User: The target is a phage tail protein from Hyphomicrobiales.

Target sequence: MDLLTLQPNTITLDLKHPATGENLGVTVELRSLESDEVKAVERQLKNKALKGGRNTVTAEKIDDNTIALLSAAIVSWTFSGDANLGGDKKPACTEANKRKLLAVPALAKQIDVALGDEAAFFALSETA

Starting minibinder: SVSEEVMAEAEKERDPDFYEIGREIAALPEKVFSEEEVREILRHVLESGLYKANKELFKALFG

In silico complex, binder last:
């Protein structure tokens, strides 16, 4: 194996109703937390924290940074059926819309869990 | 110590990633976070359940 080809792919995640397990009609494309795009956001957050000096890092600021990382991991999405974001059945995958979706704890949790499975981003079969 | 690690392991079944975050924060110099700030941070992590993102965040900010 050429070790230089060991780079993470994206995955897709079908968001599910937390009580029933039924698909909600939202499919999210995710990149690895180790991807260059997420690492760039991490650098921005670290630089901001360093510029603040010994700032008081509150729980609310950590929550905001956590959501920023989750948002950076979202590549794209597809809404189908009756799924909508505040009535918008075709929401663009913008930062504002990603944050609206991530403000729903049950959806953010599903994305967080999926991102924790790093092996999924190195799937050996590209037909899946 | 070993006894502390054994007690932490007994509680890992509930949420091992949560305990890893707590141990990393507790290992930081106290001047980074006060005891009250640590408790608030851990409460928010526990309530959100976003353990993977928080582990990555703390690694990026403090590791």

All structures and effects on binding here are a prediction model's presumably reasonable guesses, not measurements.

With the starting binder as the reference, what do the replacements A53E and E56D do together?

Advisor: Binder A53 touches target L70 and hydrogen-bonds through its backbone to target D112. Binder E56 contacts the target's L33 and E42 and pairs with its K39. Predicted binding is far weaker, with no reliable placement of the binder. A glutamate may be unwelcome beside target D112, but the two effects cannot be separated.

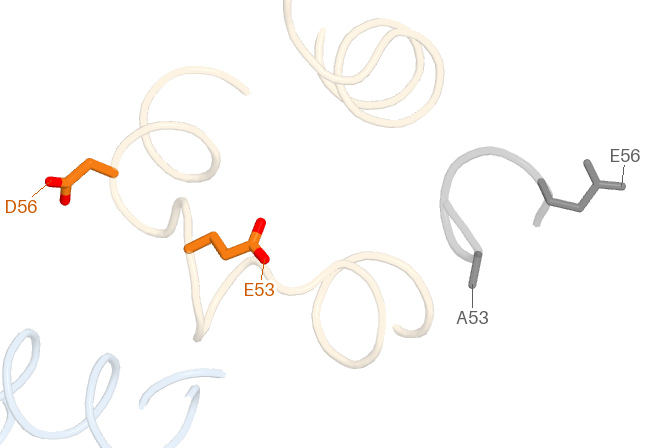
A53E and E56D, with the old binder overlaid on the new pose, old side chains gray and new ones orange; target residues, otherwise blue, are too distant to appear. In every panel, a dashed line is a polar contact in that particular model; the text follows the consensus of the predictions, so the two can differ.

User: What about E56Q alone?

Advisor: Besides pairing with target K39, binder E56 sits near the like charges of target E34 and E42. The mutant ranks about the same, so the reference stays. The glutamine hydrogen-bonds to both acids and to the backbone of target L33. Losing the salt bridge, and binder L61's contact with target L45, may offset those gains.

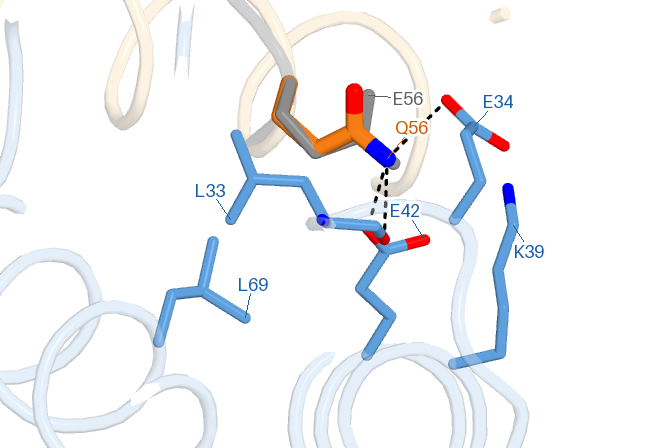
E56Q among target L33, E34, K39 and E42.

User: How does L61Q fare?

Advisor: Binder L61, in helix 4, rests against target L45 and K46. This mutant is predicted to bind more weakly. Its bound position is uncertain, but a polar amide probably suits that patch less well than leucine does.

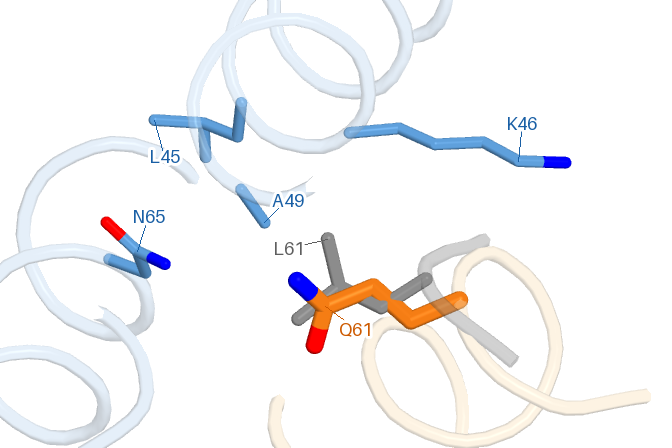
L61Q near target L45, K46, A49 and N65.

User: And H44R with A53F?

Advisor: Binder H44, in helix 3, touches target A59 and hydrogen-bonds to target D63, while binder A53 meets target L70 and D112. The pair ranks far worse and gives no dependable complex. Phenylalanine may be too large for the alanine's place, though this mutant alone cannot assign the blame.

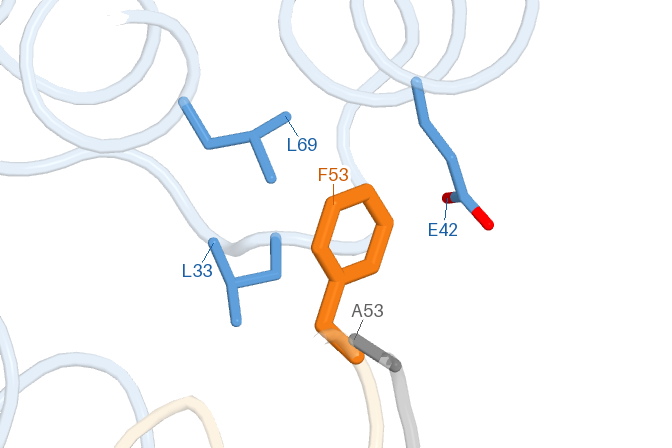
A53F with target L33, E42 and L69, the old binder overlaid on the new pose.

User: What happens with L50A?

Advisor: Binder L50, in the loop before helix 4, nestles among target T66, L70, A108 and D112. Predicted binding is weaker. The new contacts are unresolved, but alanine presumably leaves much of that space unfilled.

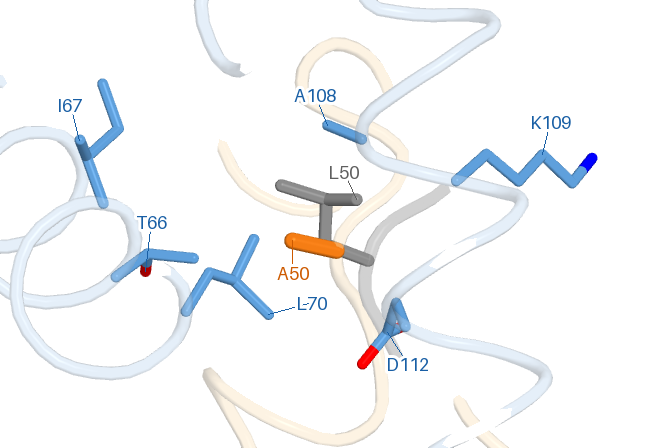
L50A surrounded by target T66, L70, A108 and D112.

User: And L50Q at the same position?

Advisor: The leucine being replaced spans target T66 and L70 on one side and target A108 and D112 on the other. The mutant is predicted to bind far more weakly, and its docking is uncertain. Glutamine is close to leucine in size, which suggests that the site needs nonpolar character as well as volume.

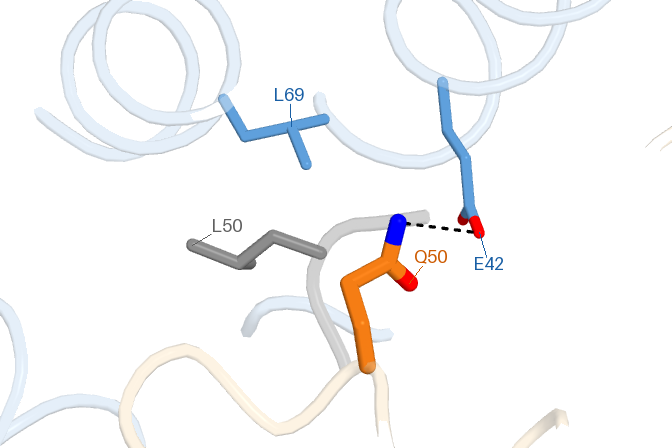
L50Q with target E42 and L69, the old binder superimposed on the new pose.

User: What does H44R do by itself?

Advisor: Binder H44 lies against target A59 and D63, hydrogen-bonding to the latter. Predicted binding is stronger, and this mutant becomes the reference. Arginine still touches target A59 and forms a salt bridge with target D63, although binder K31 loses its backbone hydrogen bond to target R54. A positive charge facing the aspartate likely explains the gain. This also points to A53F as the trouble in the earlier pair.

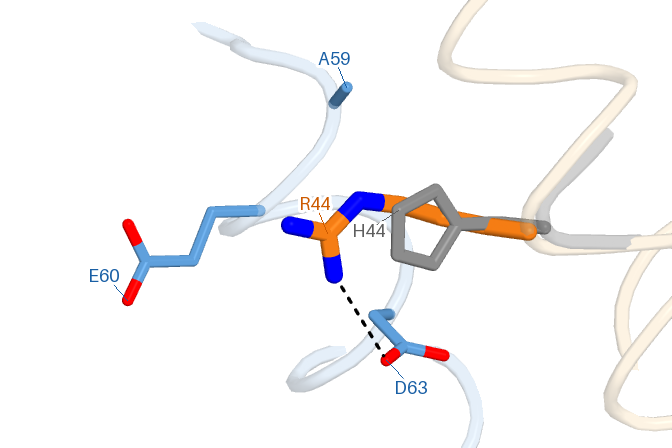
H44R beside target A59, E60 and D63.

User: How about V32G with K52R?

Advisor: Binder V32, in a loop, touches target N55. Binder K52, in helix 4, contacts target D112 and G116, with a backbone hydrogen bond to that aspartate. The mutant ranks better, so both replacements join the reference. Binder G32 only grazes target R54, and binder R52 keeps the lysine's contacts. Elsewhere, binder F62 reaches target V57, while binder E56 and L61 stop packing against target E42 and K46, respectively. These shifts do not clearly explain the gain, and neither replacement can take sole credit.

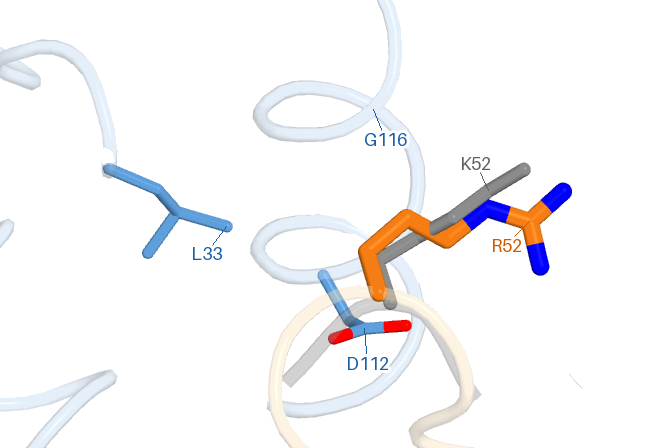
K52R near target L33, D112 and G116.

User: What comes of L50Y and F62H?

Advisor: Binder L50 occupies the site around target L70 and A108, and binder F62, in helix 4, leans on target V57. Predicted binding is much weaker, without a trustworthy bound structure. Tyrosine could crowd the leucine's site, histidine could be too polar for the valine, or both.

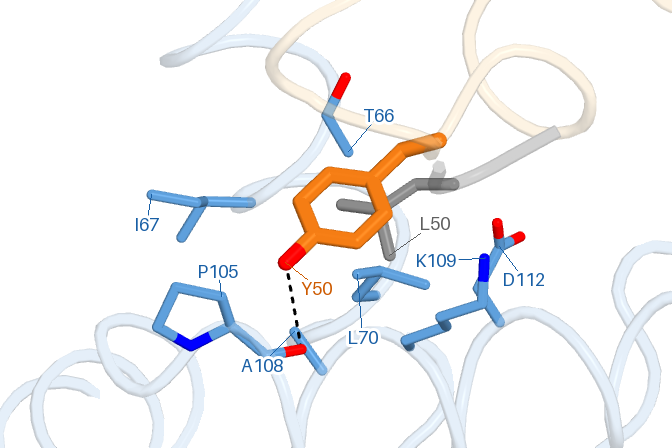
L50Y amid target T66, L70, A108, K109 and D112.

User: And A53L with N54H?

Advisor: Binder A53 sits against target L70, and its neighbor N54 touches and hydrogen-bonds to target T66. This mutant ranks far worse than the reference. No clear binding mode emerges, but either larger side chain might disrupt the close approach of helix 4.

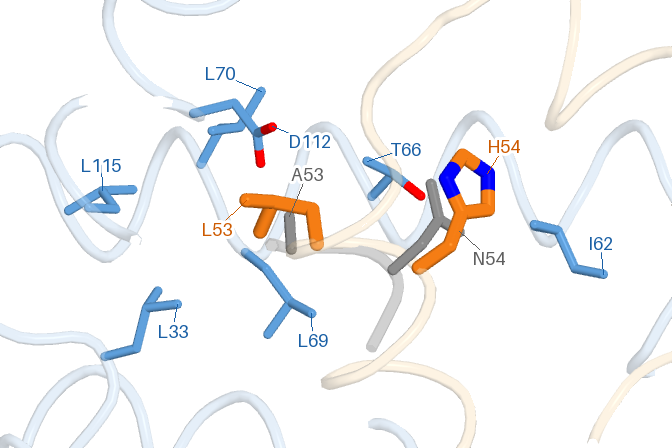
A53L and N54H with target residues including T66, L69, L70 and D112.

User: What is the effect of G32W?

Advisor: Binder G32 makes only glancing contact with target R54. The mutant is predicted to bind far more weakly. Yet the tryptophan lies against target R54 and V57, binder F33 gains target I62, and binder L61 regains target L45 and K46, so the contacts do not explain the loss. Perhaps the loop accommodates such a bulky residue poorly.

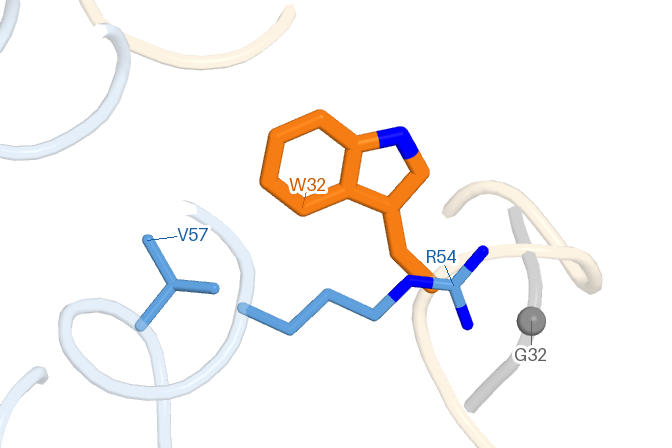
G32W next to target R54 and V57.

User: Suppose L50Q is combined with F58L?

Advisor: Binder L50 contacts target T66, L70, A108 and D112, while binder F58, in helix 4, meets target I62. Predicted binding is far weaker, and the arrangement of the complex is uncertain. L50Q alone causes a large drop in the starting binder and may suffice here, so little can be said about F58L.

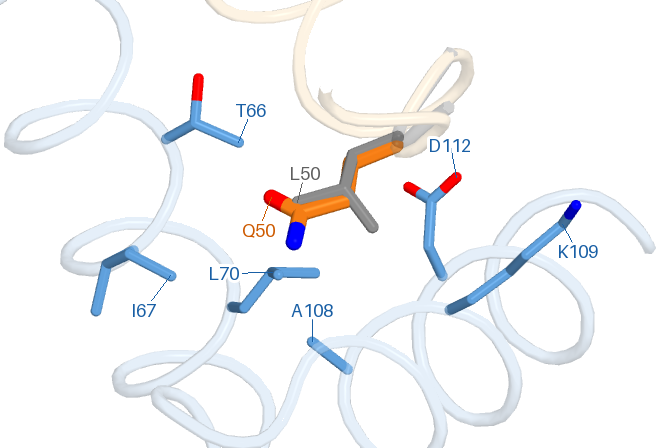
L50Q among target T66, I67, L70, A108 and D112.

User: How do A53F and A60E fare together?

Advisor: Both binder alanines lie in helix 4, A53 against target L70 and A60 against target E42. The mutant ranks much worse and cannot be placed reliably. The ring may crowd position 53, and the new glutamate may repel target E42, but neither effect is isolated.

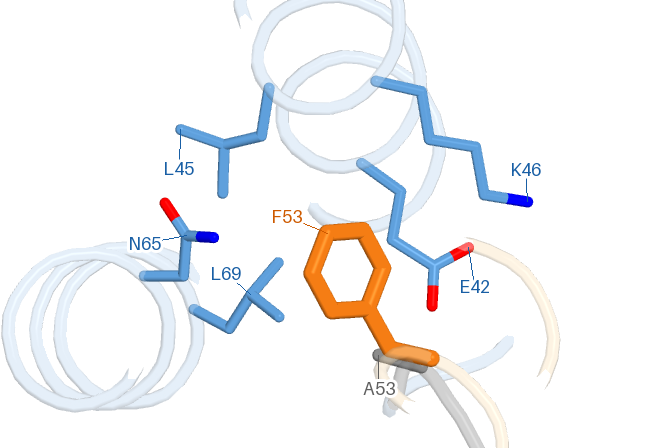
A53F with target E42, L45, K46, N65 and L69, the old binder overlaid on the new pose.

User: What about R52D?

Advisor: Binder R52 lies along target D112 and G116, its backbone hydrogen-bonded to the aspartate. Predicted binding is weaker. The backbone bond and the contact with target G116 survive, but binder D52 puts a negative charge close to target D112, and binder R44 stops packing against target D63. Repulsion probably outweighs the contacts gained between binder G49 and target K109 and between binder E56 and target E42.

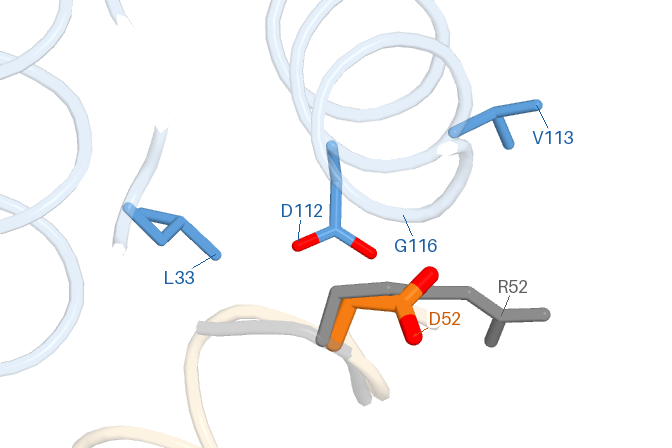
R52D near target L33, D112, V113 and G116.

User: And Y51R with F62S?

Advisor: Binder Y51, at the start of helix 4, hydrogen-bonds through its backbone to target D112, and binder F62 touches target V57. The pair is predicted to bind far more weakly, with no dependable structure to inspect. Serine presumably gives up the nonpolar contact. Arginine could in principle keep the backbone bond, so its share is unclear.

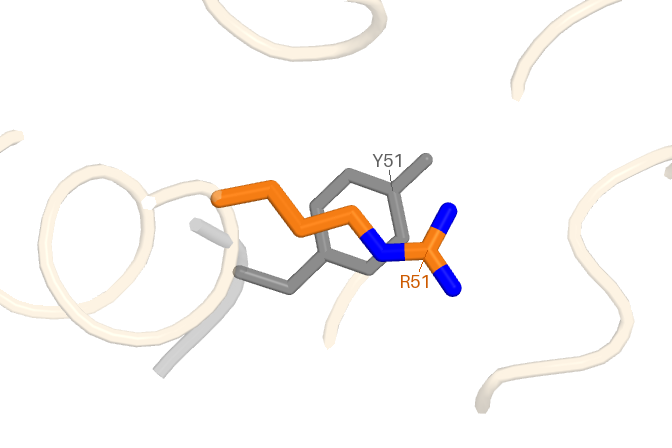
Y51R, with the old binder superimposed on the new pose and no target residue near enough to draw.

User: What do Y51N and A53K do?

Advisor: Binder Y51 and A53 both offer backbone hydrogen bonds to target D112, and the alanine also touches target L70. The mutant ranks far worse, and its contacts are unresolved. Every mutant that enlarges binder A53 so far ranks far worse, whatever the charge. That suggests a size limit, although each carries a second replacement.

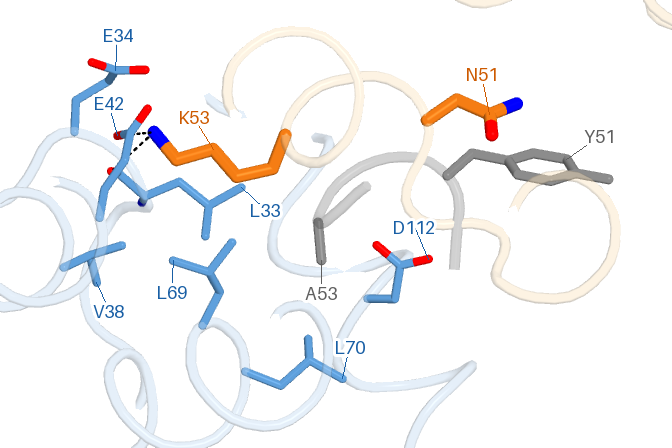
Y51N and A53K with target residues including L33, L69, L70 and D112.

User: How does R44K with E56Y turn out?

Advisor: Binder R44 touches target A59 and forms a salt bridge with target D63. Binder E56 touches the target's L33 and pairs with its K39, close to its acidic E34 and E42. This mutant is predicted to bind more tightly and becomes the reference. Binder Y56 lies across target L33, E34 and E42 and hydrogen-bonds to target E34, while binder K44 contacts target A59 and D63 without the salt bridge. Binder G32 gains a backbone hydrogen bond to target R54, and binder E40 and I41 lose target A59. Since removing the charge with E56Q changes little, the ring's packing is a plausible contributor, though the two replacements arrive together.

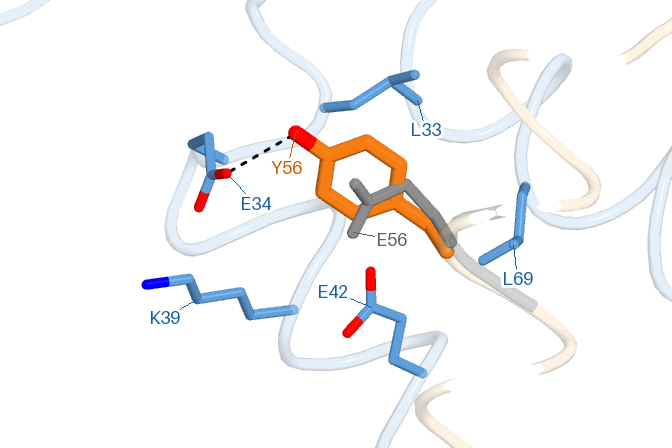
E56Y among target L33, E34, K39 and E42.

User: What if K44R puts the arginine back?

Advisor: Binder K44 rests against target A59 and D63. Predicted binding is essentially unchanged, so the lysine stays. Arginine restores the salt bridge and reaches target E60, and binder E40 and I41 regain target A59, all without evident benefit. Either positive residue seems to serve, which points to E56Y as the source of the previous gain.

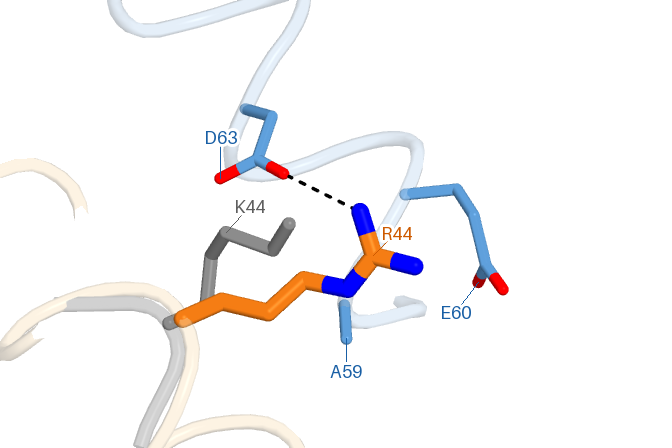
K44R beside target A59, E60 and D63.

User: Which design ranks best overall, and what does this target want from a binder?

Advisor: The best carries V32G, H44K, K52R and E56Y. It ranks far better than the start, and its interface is predicted with confidence.

Final sequence: SVSEEVMAEAEKERDPDFYEIGREIAALPEKGFSEEEVREILRKVLESGLYRANKYLFKALFG

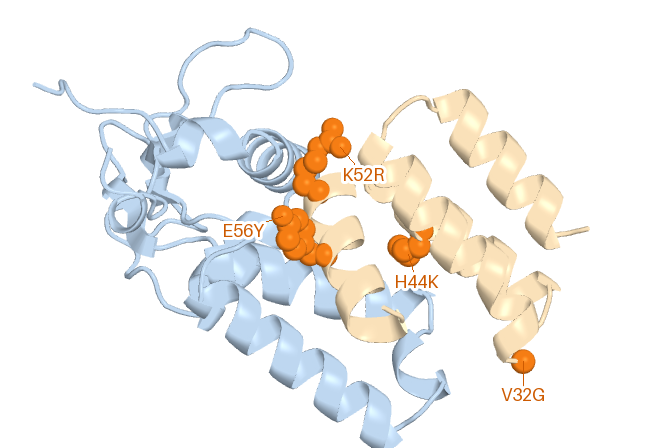
The whole final complex, with the target pale blue, the binder pale orange and side chains that differ from the start as orange spheres.

The predictions favor an interface built around binder helix 4 and the loop before it. Binder L50 fills the site between target T66, L70 and A108, where alanine and glutamine both rank worse. The backbone of binder residues 51 to 53 hydrogen-bonds to target D112, apparently best with a small alanine at 53, and binder N54 hydrogen-bonds to target T66. The binder's nonpolar F33, I41, L57, F58 and F62 cover target V57, I62 and L69, though none is varied alone. Leucine ranks better than glutamine at binder position 61 in the starting design.

Around that core, the predictions favor a binder with lysine or arginine at 44 facing target D63, a positive residue at 52 near target D112, tyrosine at 56 against target L33, E34 and E42, and probably a small residue at 32. They argue against shrinking binder L50 or making it polar, putting an acid at 52 or tryptophan at 32, and, judging only from paired replacements, enlarging binder A53.